# Mutating an antibody Fv against a Marinobacterium DUF3081 protein

The target was a DUF3081 family protein from Marinobacterium, possibly a single domain of it.

Target sequence: MEHRFSVVSALKAFNRITQRGEKGAEGHVLDGVTARAEYDGYTVSMTDGRVTLYIYFHNKYKFDFERSADLDRFMETLERLSE

Starting Fv: VH: EVQLVESGGGLIQPGGSLRLSCVVSGFTLSKYLMSWIRQAPGKGLEWVSVILTDGETDYADSVKGRFTISRDSSQNTLYLQMNSLRAEDTAVYYCARFTFSDSAWGQGTLVTVSS VL: DIQMTQSPSPLSASVGDRVTITCQASQDILSFLNWYQQKPGKAPKLLIHDAHRLQAGVPSRFSGSGSGTDFTFTISSLQPEDIATYYCQQYLSIPRTFGGGTKVEIK

The two are predicted to dock like this:
Amino acid sequence: MEHRFSVVSALKAFNRITQRGEKGAEGHVLDGVTARAEYDGYTVSMTDGRVTLYIYFHNKYKFDFERSADLDRFMETLERLSE
Amino acid sequence: EVQLVESGGGLIQPGGSLRLSCVVSGFTLSKYLMSWIRQAPGKGLEWVSVILTDGETDYADSVKGRFTISRDSSQNTLYLQMNSLRAEDTAVYYCARFTFSDSAWGQGTLVTVSS
Amino acid sequence: DIQMTQSPSPLSASVGDRVTITCQASQDILSFLNWYQQKPGKAPKLLIHDAHRLQAGVPSRFSGSGSGTDFTFTISSLQPEDIATYYCQQYLSIPRTFGGGTKVEIK
């Protein structure tokens, strides 16, 4: 089942990772996803090492990935973390 | 040590203009989200304006078209140009740096708009 | 914009009392909530971020809890130096809007 991407849902996953994940040098890690709050005060990022999602202000976002299959797997992981 | 110092407040007639300055030290201004927050006497805190690291700006509806936030990175100074001032703009104006886990504020500068 | 509603305002209490302040968001803000203390003539001071995380140097009598839309700030035993106005602020989205404030006074 395809889900529409939602900045709100992605921020739920970010919040879950920072609340329940292990703190490391790169940020908090949960289920293979690393969550970081950037120094600028409004950008957050989440990465599984193959896909990186950046969330900015005004619901702006950017995915960095090479393969659509990697993106699909990443999105499935984020969906589970947002529940 | 992070410091923010506002200046430029004072008494002005309605319809007048003022430019507030906020000189920062201990960090590079352009690398952070910077905000102006105001507080009318005896009232709560009200967001006024923000400037992002890429220079994008936003404003409260009550000040749109009258106020302009800007910065001069070479002087580590944030500005608020306030035009067409009204009595309801009377407040202490703070500059602030917000991160996800911290905030840094100046001491504030008083703007009084009165006949 | 996300609207933040605080109660009570004002609040009168005695030294040693447990003080509770609530903050309600107009929509789900997860745990992206700050609590500030402001004394007369001073800038606000951040006490708590992420709804429950105390800033360094903040006494342990201060605490915060909640998630979603309903948040609570507690002073377990009010001290004379805690007389101030307290504000919540959401930081899920820009602008980072504030609650209306709760002035804590001594009976």

Numbering is sequential along each chain, rather than by an antibody scheme. The site combined a helical face (L11 to Q19), a loop (Y39 to T43) and nearby strand residues, including F57. The light chain covered the helix, while the heavy chain and CDR-L3 met the loop and F57.

All structures and binding effects here are model predictions, and experiments might disagree. Each mutant was built on and compared with the current lead, initially the starting Fv.

## Light-chain L30S/D50R

L30S/D50R was evaluated for binding, and the prediction was strongly unfavorable. L30 in CDR-L1 had rested against target L11, K12 and N15, while D50 in CDR-L2 hydrogen-bonded to Q19. The mutant could not be placed reliably. Lost hydrophobic surface, charge reversal or both could have been responsible.

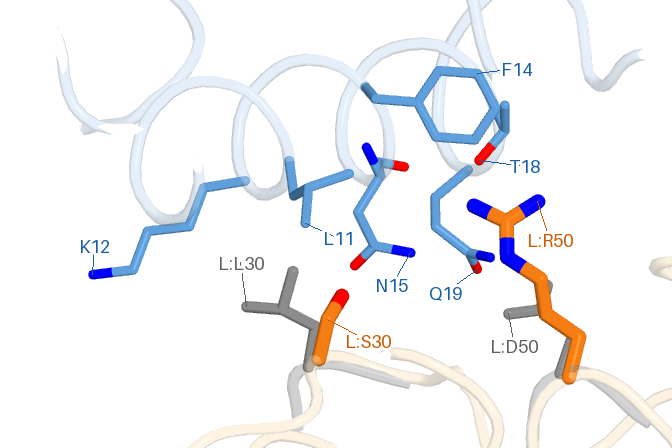
Light-chain L30S/D50R overlaid on the earlier pose near target L11, K12, N15 and Q19, with old side chains gray, new ones orange and target residues blue. The close-ups each come from a single predicted structure, whose polar contacts are dashed; the discussion ignores those that don't recur across predictions.

## Heavy-chain F98Q / light-chain L30F

In complex with the target, F98Q/L30F was predicted to be affinity-neutral. Heavy-chain F98 in CDR-H3 had only grazed target D40 and G41, and glutamine still grazed G41. Light-chain F30 kept leucine's contacts with L11, K12 and N15, suggesting room for a larger hydrophobe.

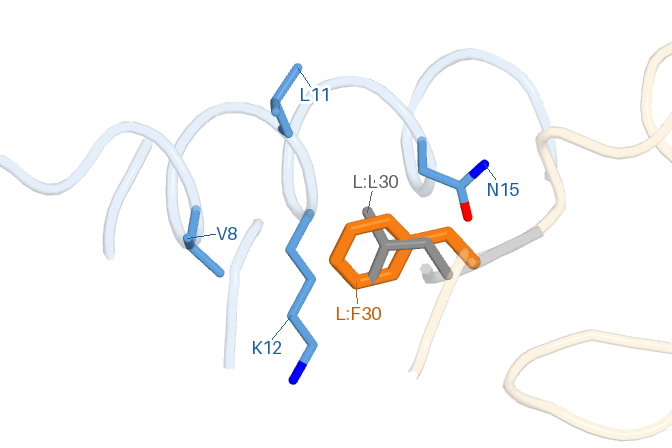
Light-chain L30F beside target V8, L11, K12 and N15.

## Heavy-chain F98L / light-chain S31A

With F98L/S31A, affinity was expected to stay put. Heavy-chain L98 brushed target G41. Light-chain S31 had hydrogen-bonded to N15; alanine did so through its backbone and also touched Q19, while light-chain R53 gained a bond to target H28. These contacts may have offset the missing hydroxyl.

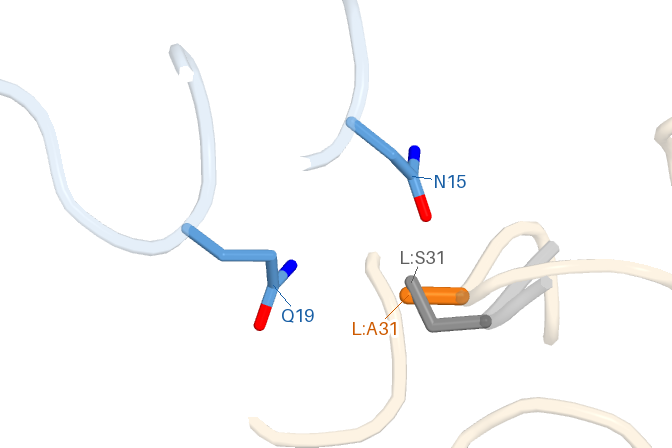
Light-chain S31A beside target N15 and Q19.

## Heavy-chain T53P/F100W

The computed call on T53P/F100W was strongly unfavorable. T53 in CDR-H2 had bonded to target Y42 through backbone and side chain, and F100 in CDR-H3 had nestled among A37, G41, Y42, T43 and V44. No dependable pose emerged. Proline lacks both a hydroxyl and a backbone NH, and tryptophan may have been too bulky, but their effects were not separated.

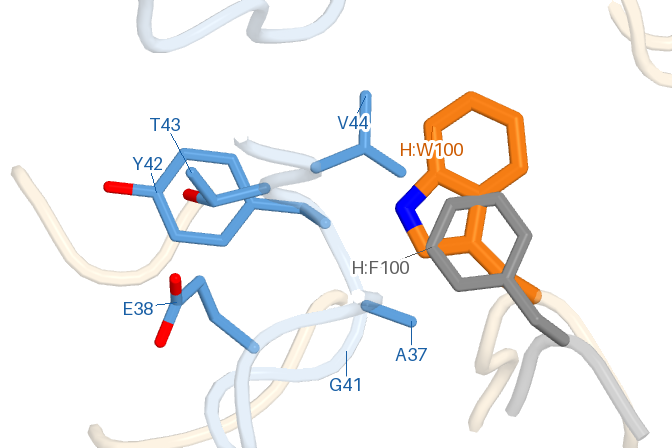
Heavy-chain F100W among target A37 and G41 to V44.

## Heavy-chain Y32D

Y32D was predicted to be sharply affinity-reducing. Y32 in CDR-H1 had lain against target Y39, and the mutant's placement was uncertain. Aspartate removed that aromatic pairing and may have brought unwelcome negative charge near target D40.

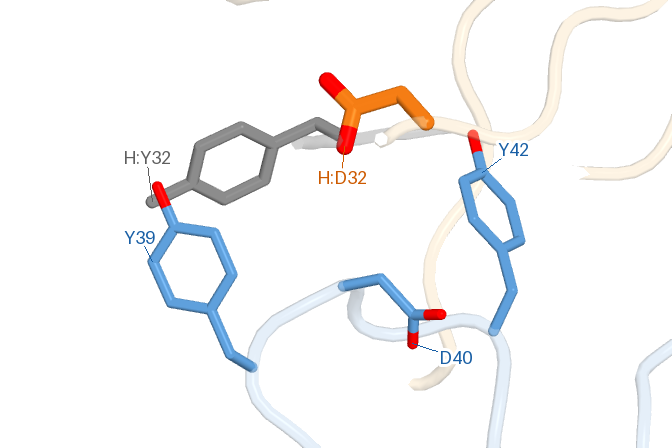
Heavy-chain Y32D near target Y39, D40 and Y42.

## Heavy-chain F98Y

With F98Y, affinity was expected to fall steeply. One added hydroxyl, at a position that hardly reached target D40 and G41, left no trustworthy pose. The contacts did not explain this.

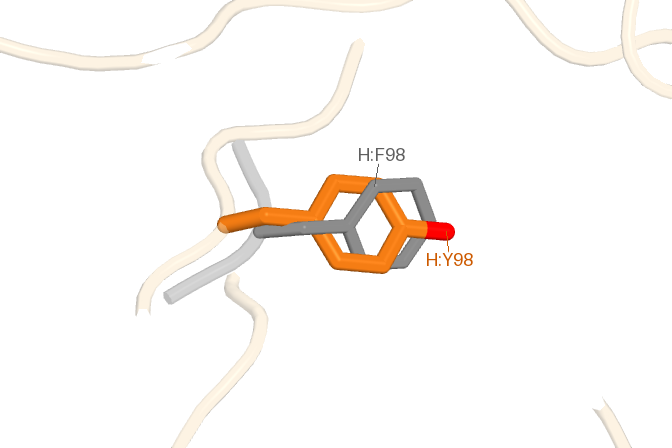
Heavy-chain F98Y, with no target residue close enough to draw.

## Heavy-chain D54K

D54K drew a neutral binding prediction. Both aspartate and lysine only skimmed target Y42, so charge seemed to matter little at this edge of CDR-H2.

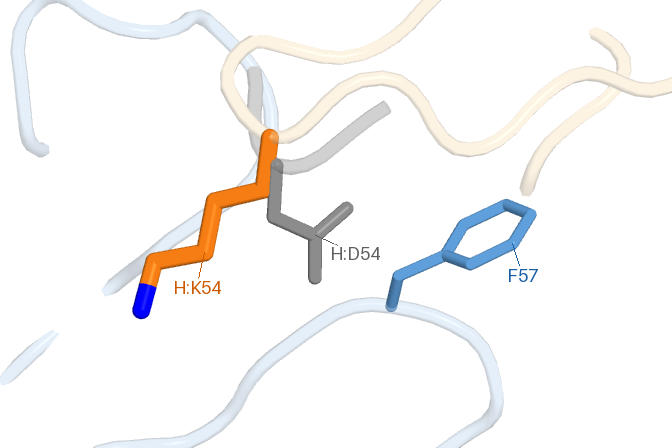
Heavy-chain D54K with target F57.

## Heavy-chain L52T

L52T was modelled as affinity-enhancing and became the current lead. Threonine kept leucine's contacts with target Y42 and F57, and neighboring heavy-chain V50 now reached F57. The shorter side chain may have let CDR-H2 settle more snugly against these rings.

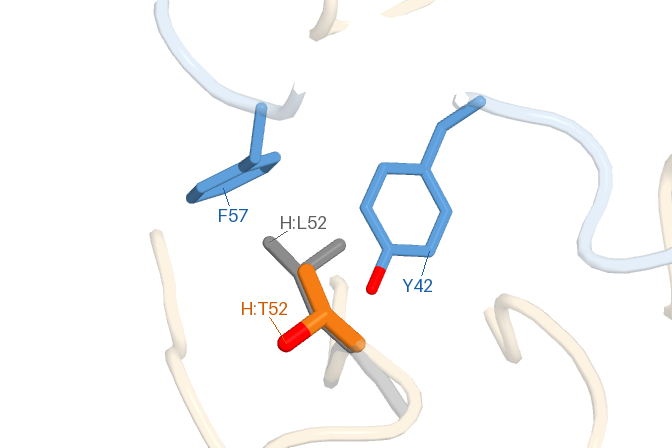
Heavy-chain L52T against target Y42 and F57.

## Light-chain D50L

With D50L, predicted affinity dropped sharply. Leucine could not replace aspartate's hydrogen bond to target Q19, and no convincing pose was found. Together with the earlier mutant containing D50R, this suggested a need for a small hydrogen-bond acceptor here.

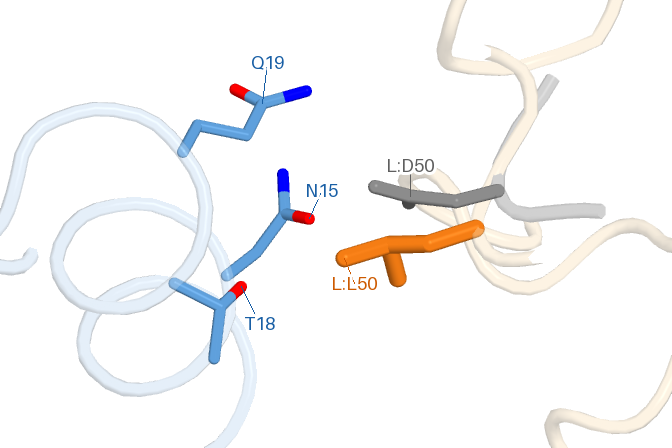
Light-chain D50L near target N15, T18 and Q19.

## Heavy-chain F98H

The computed verdict on F98H was neutral. Histidine, like phenylalanine, just brushed target D40 and G41. Elsewhere, heavy-chain Y32 lost contact with Y39, heavy-chain T53 lost its backbone bond to Y42, and light-chain I94 left Y42. Why this cost so little was unclear.

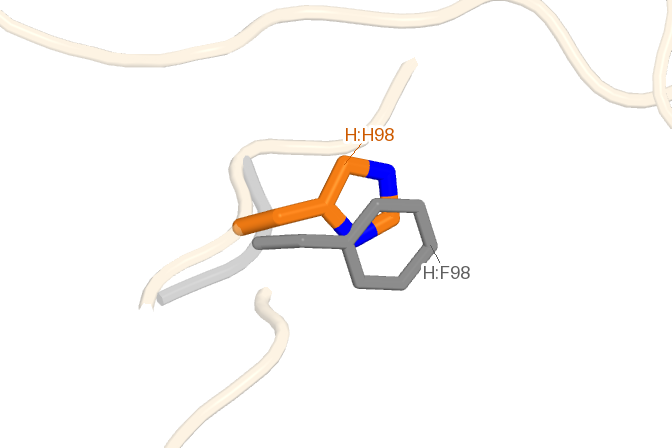
Heavy-chain F98H, with no target residue near enough to show.

## Heavy-chain F100R

F100R was predicted to be strongly affinity-reducing. The phenyl ring had occupied the patch running from target A37 to V44, and the arginine mutant had no reliable pose. A flexible, charged side chain probably suited this partly hydrophobic surface poorly.

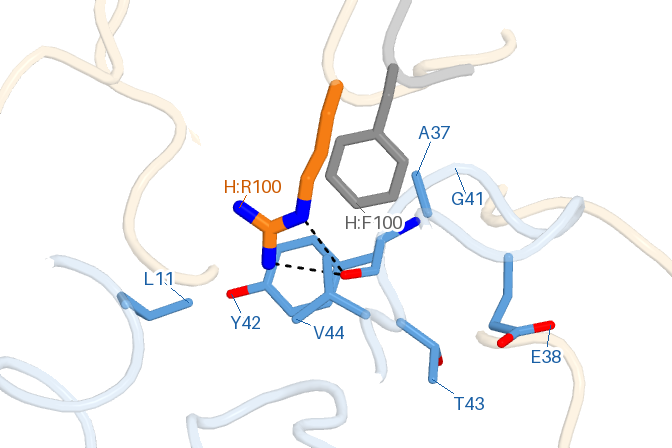
Heavy-chain F100R among target L11, A37, E38 and G41 to V44.

## Light-chain S31T/L92Y

With S31T/L92Y, affinity was expected to increase, and this mutant became the current lead, retaining heavy-chain L52T. S31 by then hydrogen-bonded to both target N15 and Q19; threonine kept those bonds and added packing against Q19. In CDR-L3, tyrosine made real contact with L11, which leucine had scarcely reached. Either or both could have supplied the gain.

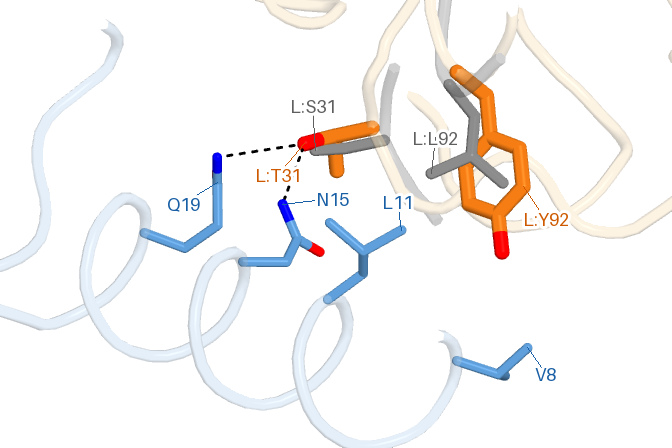
Light-chain S31T/L92Y along target V8, L11, N15 and Q19.

## Heavy-chain D54E

D54E received a favorable binding prediction and was added to the current lead. Glutamate kept the charge and added a methylene, but remained as marginal to target Y42 as aspartate. The contacts offered no explanation for the gain.

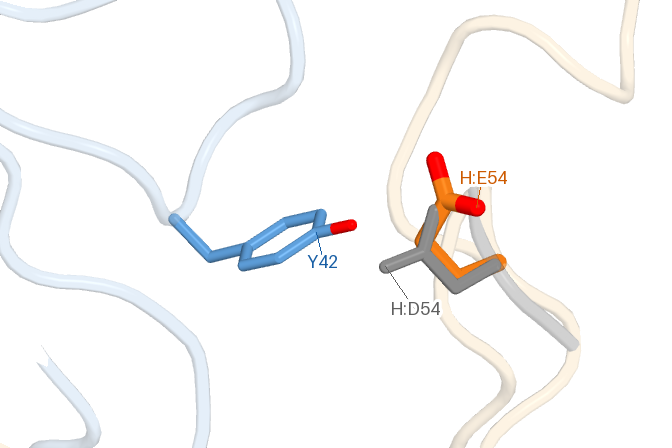
Heavy-chain D54E near target Y42.

## Heavy-chain L33R

L33R was modelled as severely affinity-reducing. L33 in CDR-H1 had formed a backbone-to-backbone hydrogen bond with target D40 while leaning on Y42. The mutant's binding mode was unresolved. Despite the acidic residue nearby, arginine may have been too long and polar for this spot.

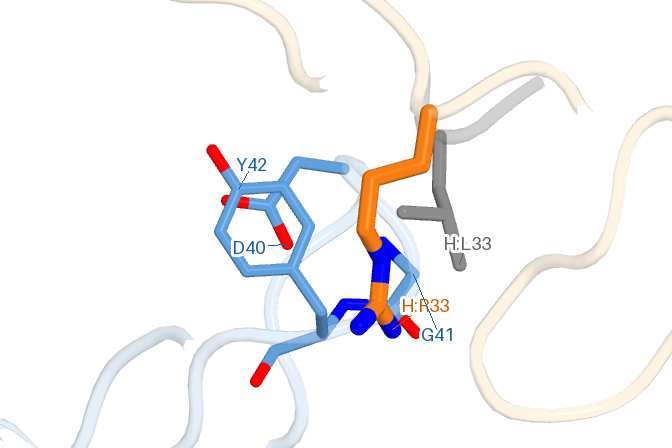
Heavy-chain L33R overlaid on the earlier pose beside target D40, G41 and Y42.

## Heavy-chain L33Y/E56Y

With L33Y/E56Y, affinity was expected to decrease greatly. Y33 kept the backbone bond to target D40 and spread across D40, Y42 and F57. Y56 still touched F57 but lacked the salt bridge that E56 had made with K60.

Heavy-chain K31 gained contact with Y39, and light-chain R96 with Y42, but heavy-chain T52 lost Y42, and T53 lost its hydrogen bonds to it. The added packing apparently could not repay these losses, though neither mutation was tested alone.

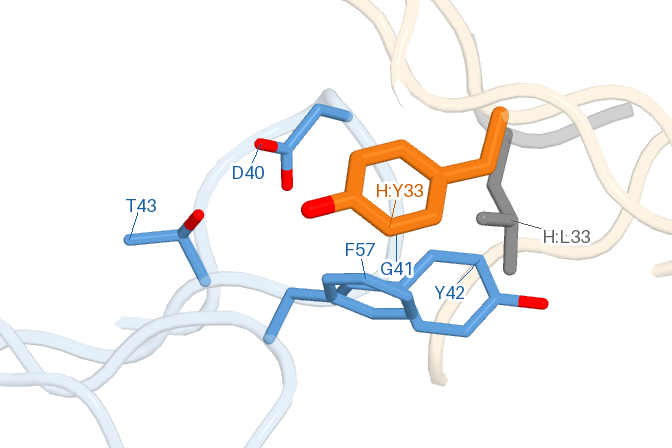
Heavy-chain L33Y beside target D40 to T43 and F57.

## Heavy-chain T52L

The reversion T52L was predicted to be unfavorable. Leucine still met target Y42 and F57, but light-chain F32 lost contact with N15. Threonine had now prevailed in two backgrounds, perhaps because its size allowed better seating of the whole Fv.

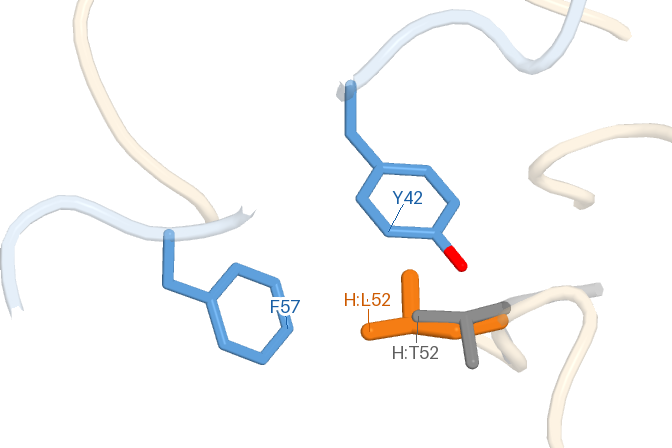
Heavy-chain T52L against target Y42 and F57.

## Light-chain R96Y

R96Y was computed to be affinity-neutral. Tyrosine in CDR-L3 preserved arginine's hydrogen bond to the target G41 backbone, although light-chain F32 lost its N15 contact. The bond seemed not to require a positive charge.

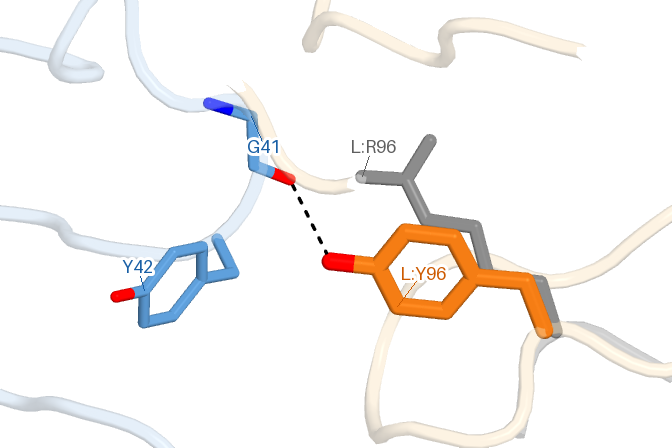
Light-chain R96Y beside target G41 and Y42.

## The final design and what the target wants

The best design carried heavy-chain L52T/D54E and light-chain S31T/L92Y. Its interface was modelled confidently, and its predicted binding was far better than the starting Fv's.

Final Fv: VH: EVQLVESGGGLIQPGGSLRLSCVVSGFTLSKYLMSWIRQAPGKGLEWVSVITTEGETDYADSVKGRFTISRDSSQNTLYLQMNSLRAEDTAVYYCARFTFSDSAWGQGTLVTVSS VL: DIQMTQSPSPLSASVGDRVTITCQASQDILTFLNWYQQKPGKAPKLLIHDAHRLQAGVPSRFSGSGSGTDFTFTISSLQPEDIATYYCQQYYSIPRTFGGGTKVEIK

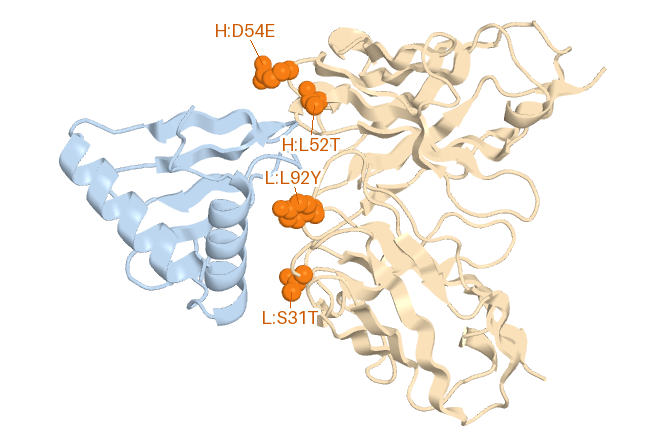
The final complex, with the target pale blue, the binder pale orange and mutated side chains as orange spheres.

Around the target loop and F57, the predictions favor heavy-chain aromatics: Y32 against Y39, and F100 against the A37 to V44 patch. They also favor a modest hydrophobe at heavy-chain 33, compact threonine at 52, and keeping the T53 bonds to Y42 and the E56 salt bridge to K60. Glutamate was preferred at heavy-chain 54, for unclear reasons.

Along the helix, the predictions favor light-chain hydrogen bonding to N15 and Q19, notably from T31 and D50, flanked by hydrophobic cover from L30, F32 and Y92. Light-chain 96 could reach the G41 backbone with either arginine or tyrosine.

They argue against aspartate at heavy-chain 32, arginine at heavy-chain 33 or 100, and giving up light-chain D50. Heavy-chain 98 tolerated several residues but not tyrosine, so even a marginal position deserves care. Extra bulk that costs established polar contacts is also best avoided.